User: The target is the UbiC transcription regulator-associated domain-containing protein from Brachybacterium.

Target sequence: MTHADLPATRNDFLLASLAKPGDTHTLPGQAPSTITKVEEGIDLNFRRRVLIYTEASGPVPIDYSPRAYIPVTPA

Starting minibinder: MEIELDGGGRFSAEAEGNFIRFRPKPSNLSKSELRRLRREVLRDLVREASKISPELALKYQLAIDVFFDGLLQ

Here is the predicted structure of the unmutated complex.
């Protein structure tokens, strides 16, 4: 897979495709929040997405490109 | 819909809104199993989309093919 050819971290951010439930997601200026669920998908415009659900976000995920580096700290 | 993996785990694919979501992430599966999952997901989700419209069925078919083609590279 494409993420297998990319480093797992850059500048202390984690590659989005590697995020797992239990990891900590921290938006700038906000308290850290635990990832509760991670899903992969594809939208109807054929873009692959990673959906990060956190305790703070509830039912509304934050979606990222699988190749994005995101503010997640592995548990 | 759910599919039993060769190793005994379960895999699900669900269409919701503008997404088709897959759980768990199908990393580390063999190419033959990925091709099996693609066939089963296509059959089930495209059939369901066809009940709504042929345009939606085509979009599901293309999206599922794009998703699995990326995994099979």
């Amino acid at each position: 897979m494409t993420h297998a050819d990319l480093p797992a971290t850059r500048n202390d951010f984690l590659l989005a495709s590697l995020a797992k439930p239990g990891d900590t997601h921290t938006l700038p200026g906000q308290a850290p929040s635990t990832i509760t669920k991670v899903e992969e998908g594809i939208d109807l415009n054929f873009r692959r997405r990673v959906l990060i659900y956190t305790e703070a976000s509830g039912p509304v995920p934050i979606d990222y490109s699988p190749r994005a580096y995101i503010p997640v700290t592995p548990a | 819909m759910e599919i039993e993996l060769d190793g005994g785990g379960r895999f699900s694919a669900e269409a919701e809104g503008n997404f088709i979501r897959f759980r768990p992430k199908p990393s580390n599966l063999s190419k033959s199993e990925l091709r099996r999952l693609r066939r089963e997901v296509l059959r089930d989700l495209v059939r369901e989309a066809s009940k709504i419209s042929p345009e939606l069925a085509l979009k599901y078919q293309l999206a599922i093919d794009v998703f699995f083609d990326g995994l099979l590279q």

Every structure and binding outcome here is a computed prediction, not a laboratory measurement.

The first step is I20T/R21L/F22Y, in the binder's third strand. Ile20 and Phe22 make backbone hydrogen bonds with target Ile42 and Glu40, and Phe22 rests on target Gly41. Arg21 forms a salt bridge with target Glu39 and touches Leu51. What happens?

Advisor: Predicted affinity falls sharply, so the starting design remains the parent sequence. No reliable pose emerges. Losing the salt bridge or adding hydroxyls along the paired strand could be responsible, but the changes cannot be separated.

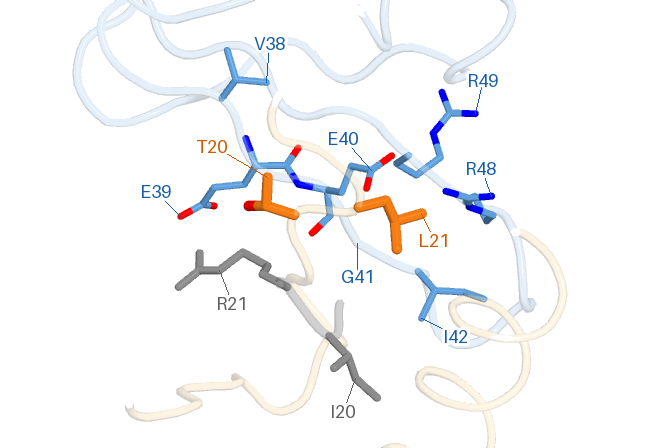
R21L and I20T laid onto the parent's pose near target Glu39 and Ile42, with old side chains gray, new ones orange and target residues blue. Only one of the repeated predictions is pictured each time, with dashes for its possible hydrogen bonds; the text counts only contacts that most of the models share.

User: What about N18Y/F19M/F22Y? Binder Asn18, in the loop before that strand, bonds backbone to backbone with target Leu44. Phe19 lies against target Asp43, Arg49 and Leu51, and Phe22 against Gly41.

Advisor: This is predicted to bind much worse, and its placement is uncertain. Both steps share F22Y, which hints that a hydroxyl fits poorly beside target Gly41, though neither tests it alone.

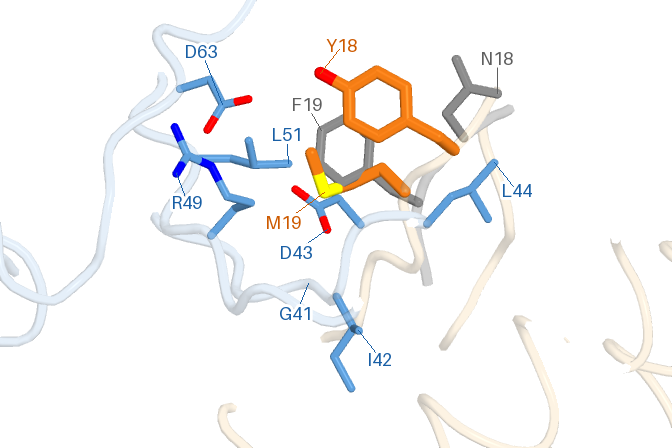
F19M and N18Y near target Leu44, Arg49 and Leu51.

User: Next is N18R/F67Q/L71I. Binder Asn18 pairs with target Leu44. In the second helix, Phe67 covers target Glu40, Gly41, Ile42 and Arg48, while Leu71 grazes Met1 and Arg48.

Advisor: Predicted affinity decreases steeply, with no dependable pose. Trading a broad aromatic contact for polar glutamine is a plausible cause, although the other changes may contribute.

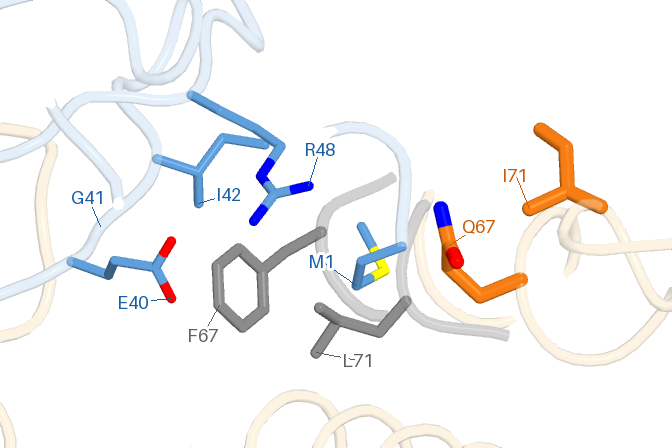
F67Q and L71I laid onto the parent's pose near target Ile42 and Arg48.

User: And F19W/F22Y/R23Q? Binder Phe19 touches target Asp43, Arg49 and Leu51, and Phe22 touches Gly41. Arg23 forms a salt bridge with target Glu39 but sits near the like-charged Lys37.

Advisor: It is expected to be a far weaker binder, again without a settled pose. F22Y recurs, but tryptophan's bulk or the removal of Arg23's salt bridge could also matter.

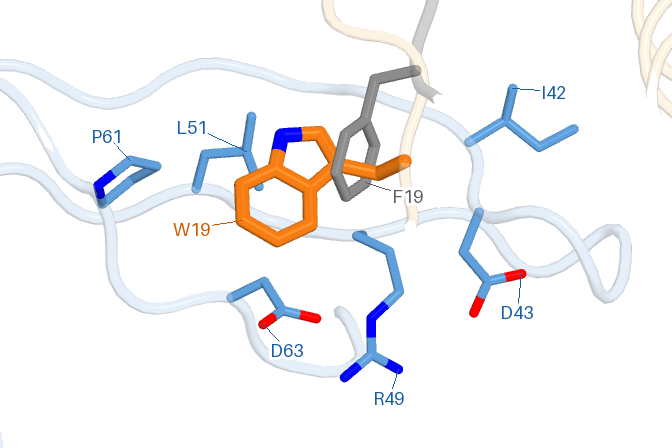
F19W near target Asp43, Arg49 and Leu51.

User: How does F19W/I20L/Y60F/V66L fare? Binder Phe19 sits on target Asp43, Arg49 and Leu51, and Ile20 pairs with Ile42. From the helix, Tyr60 touches target Leu44 and Val66 touches Ile42.

Advisor: Predicted affinity falls, and the contacts cannot be read reliably. All four side chains stay largely hydrophobic, so shape may be the problem, perhaps crowding by Trp19 or Leu66.

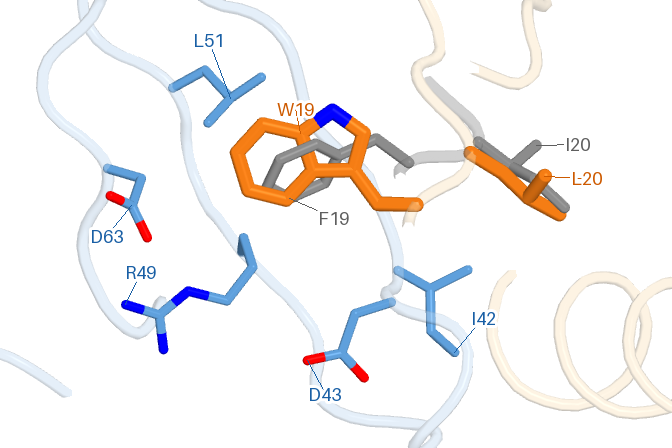
F19W and I20L near target Ile42, Arg49 and Leu51.

User: What does F67I do alone? The binder's ring there spans target Glu40, Gly41, Ile42 and Arg48.

Advisor: The variant is predicted to bind far worse and has no trustworthy pose. Hydrophobicity alone seems insufficient. Glycine has no side chain, so target Gly41 leaves a flat surface that a ring probably covers better than isoleucine or the earlier glutamine.

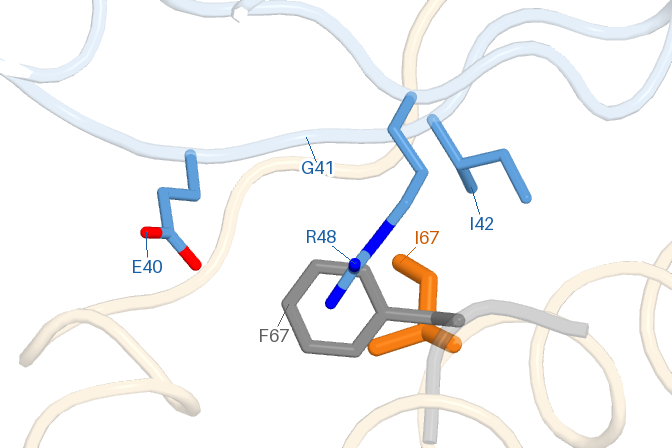
F67I near target Glu40, Gly41, Ile42 and Arg48.

User: Consider F22Q/Y60I/L62V. These binder positions contact target Gly41, Leu44 and Phe46, respectively.

Advisor: There is a large decrease in predicted affinity, and no clear pose. Two rings disappear and a leucine shortens, which probably thins the hydrophobic packing. The starting design is still the parent sequence.

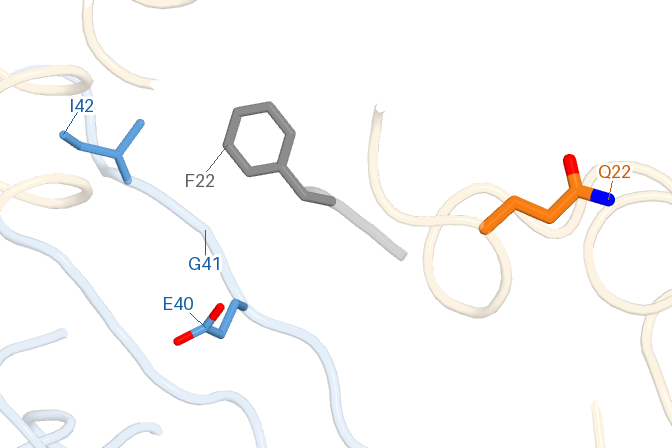
F22Q laid onto the parent's pose near target Glu40, Gly41 and Ile42.

User: Now F19M by itself, replacing the ring that meets target Asp43, Arg49 and Leu51?

Advisor: Predicted affinity rises sharply, and this becomes the parent sequence. Met19 packs against target Arg49 and Leu51, and binder Lys25 gains contact with target Glu39. A slim, flexible side chain may settle here more easily than phenylalanine or tryptophan. The result also suggests that N18Y, F22Y or both caused the second step's drop.

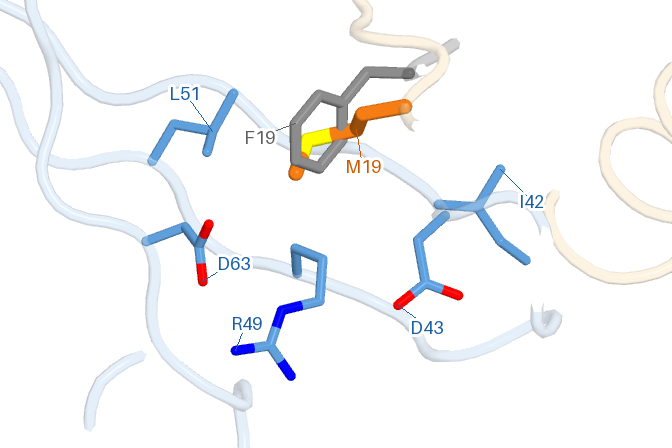
F19M near target Asp43, Arg49 and Leu51.

User: The next step is E4R/I20L/R23S/K25P. Binder Glu4, in the first strand, has no lasting target contact, and Ile20 pairs with target Ile42. Arg23 touches target Glu39 near Lys37, while Lys25, in a loop, lies along Val38, Glu39 and Glu40.

Advisor: This is expected to be a stronger binder, and all four changes carry forward. Leu20 keeps the backbone bond and adds packing on target Ile42, which binder Ala63 stops touching. Ser23 and Pro25 retain their predecessors' packing, and Arg4 makes no steady contact. Relieving repulsion from target Lys37 may help, as may proline stiffening the loop, but no change is isolated.

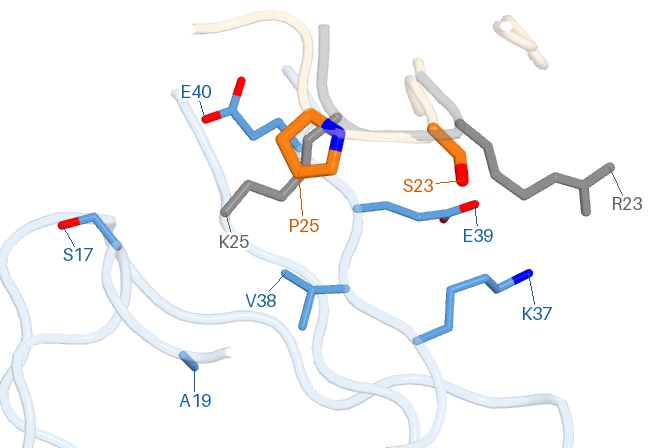
K25P and R23S near target Lys37, Val38, Glu39 and Glu40.

User: What about E14R/R21K/D65N? Binder Glu14, in the second strand, and Asp65, in the second helix, lack stable target contacts. Arg21 touches target Leu51 and forms a salt bridge with Glu39.

Advisor: Predicted affinity increases, making this the new parent sequence. Arg14 takes over the salt bridge to target Glu39, while Lys21 stays on Leu51. Asn65 has no steady contact, and Leu20 loses its packing on target Ile42. Replacing an acid with a base near target Glu39 is a likely explanation, though the credit belongs to the set.

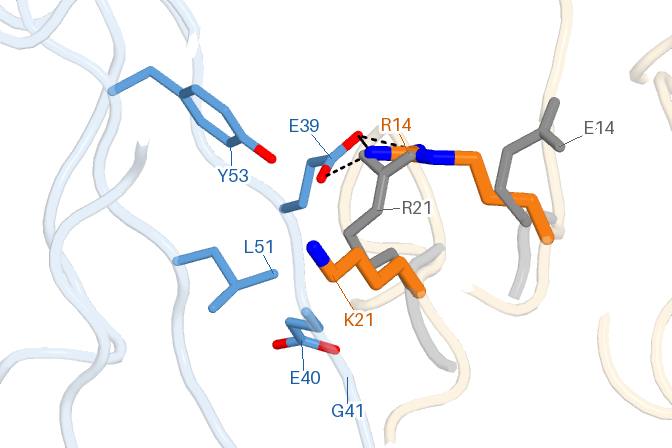
R21K and E14R near target Glu39, Leu51 and Tyr53.

User: And G70E? Binder Gly70, in the second helix, only brushes target Arg48.

Advisor: Predicted affinity is essentially unchanged, so the parent sequence stays. Glu70 packs against target Arg48 and forms a salt bridge with it. The cost of pulling both charges away from water may cancel the attraction.

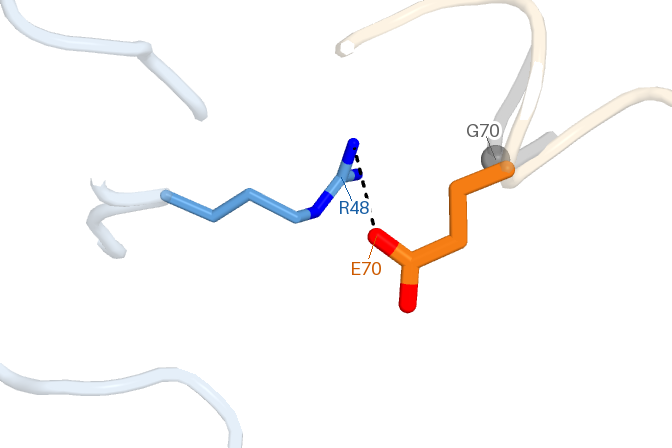
G70E beside target Arg48.

User: Next comes R43P/E55R/V66I. Binder Arg43, in the first helix, and Glu55, in the second, have no persistent target contact. Val66 touches target Ile42.

Advisor: The variant is predicted to bind about equally well and is not kept. Ile66 reaches target Phe46 as well as Ile42, while Pro43 and Arg55 make no steady contact. Binder Arg14 gains a hydrogen bond to target Tyr53, and binder Pro26 and Ser27 engage target Glu40. These added contacts do not explain the flat result.

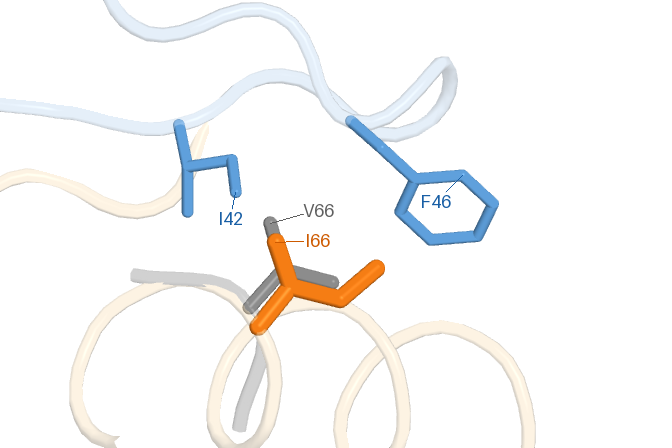
V66I near target Ile42 and Phe46.

User: What happens with K21E, where the binder's lysine rests on target Leu51?

Advisor: Predicted affinity decreases, and Lys21 stays. Glu21 still touches target Leu51 but puts a negative charge near Glu39. That repulsion probably outweighs a hydrogen bond gained between binder Arg14 and target Tyr53.

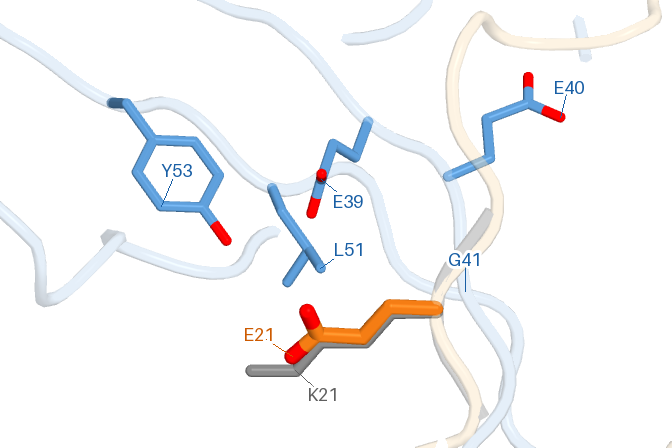
K21E near target Glu39, Leu51 and Tyr53.

User: How about P26T/L62R/V66I? Binder Pro26, in a loop, skims target Glu40. Leu62 contacts target Phe46, and Val66 contacts Ile42.

Advisor: Predicted affinity holds level, so nothing carries forward. Thr26 hydrogen-bonds to target Glu40, and Arg62 stays on Phe46. Ile66 adds target Phe46 and a backbone hydrogen bond to Arg48, and Ala63 regains Ile42. However, binder Pro25 loses target Glu39 and Phe67 loses its packing on Arg48, so gains and losses may balance.

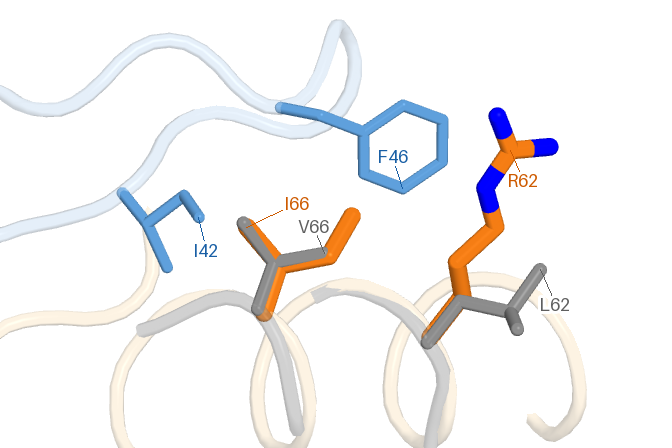
V66I and L62R near target Ile42 and Phe46.

User: And L62R alone, replacing the leucine against target Phe46?

Advisor: It is expected to be neither a stronger nor a weaker binder, and Leu62 stays. Arg62 still packs on target Phe46, and binder Leu20 again touches target Ile42. Arginine's long hydrocarbon stem can apparently stand in for leucine.

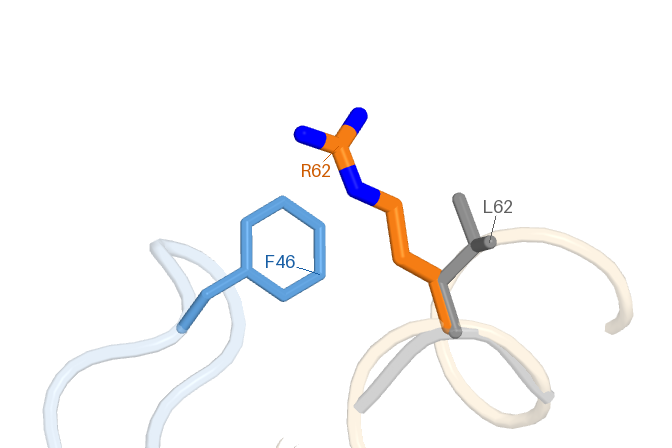
L62R beside target Phe46.

User: What of V66I alone, where the binder's valine touches target Ile42?

Advisor: Predicted affinity hardly moves, and the parent sequence keeps valine. Ile66 contacts target Ile42 and Phe46, and binder Ala63 touches target Ile42 again. Valine may already provide the packing that matters here.

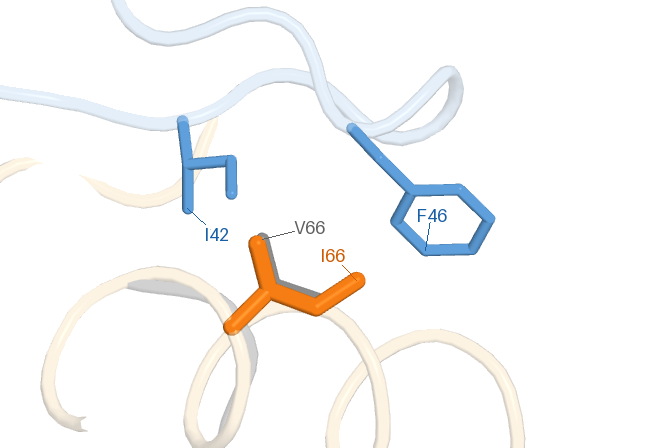
V66I near target Ile42 and Phe46.

User: Now L20M/F22R/L56K. Binder Leu20 pairs with target Ile42, and Phe22 pairs with Glu40 while resting on Gly41. Leu56, in the second helix, just grazes target Leu44.

Advisor: This is predicted to bind much worse, gives no credible pose and is dropped. Placing a charge where the ring covered target Gly41 is a likely cause. That fits the tyrosine and glutamine variants, although position 22 never changes alone.

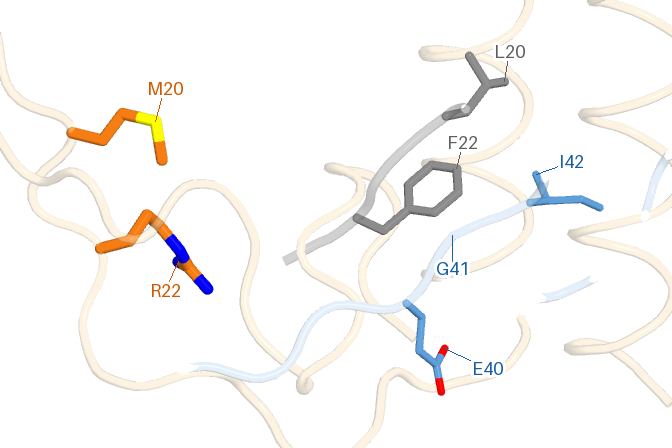
F22R and L20M laid onto the parent's pose near target Glu40, Gly41 and Ile42.

User: Which design is best overall, and what does this target want from a binder?

Advisor: The best carries E4R/E14R/F19M/I20L/R21K/R23S/K25P/D65N. It is predicted to bind far better than the start, with a confidently modelled interface.

Final minibinder: MEIRLDGGGRFSARAEGNMLKFSPPPSNLSKSELRRLRREVLRDLVREASKISPELALKYQLAINVFFDGLLQ

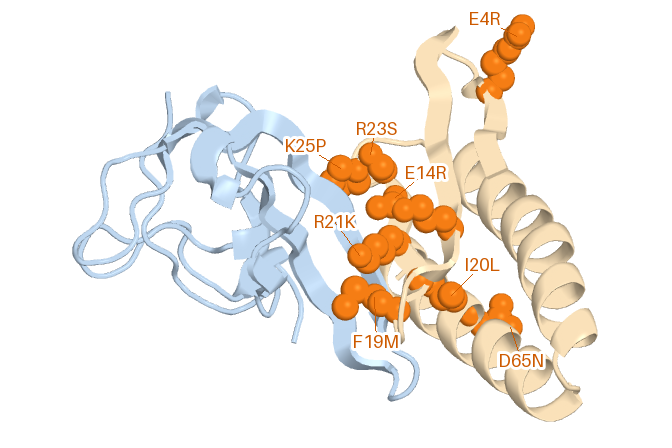
The final complex, with the target pale blue, the binder pale orange and side chains that differ from the start as orange spheres.

The predictions favor a binder strand that pairs with the target's, through backbone hydrogen bonds from binder positions 18, 20 and 22 to target Leu44, Ile42 and Glu40. They prefer flexible methionine at binder position 19, over target Arg49 and Leu51, and phenylalanine at 67, against target Ile42 and Arg48. Phenylalanine at 22, over target Gly41, also looks worth keeping, though that evidence comes from combined changes.

Near target Glu39, they favor positive charge, supplied by binder Arg14 with Lys21 close by. Binder Ser23 and Pro25 maintain packing along that stretch without placing a like charge beside target Lys37. On the helix, binder Tyr60, Leu62, Ala63 and Val66 cover the hydrophobic patch of target Leu44, Phe46 and Ile42. Arginine is tolerated at 62 and isoleucine at 66.

The predictions argue against an acid at binder position 21 and isoleucine at 67, and more tentatively against glutamine at 67, tryptophan at 19 and polar replacements at 22. Extra contacts alone, such as a salt bridge to target Arg48, need not raise predicted affinity.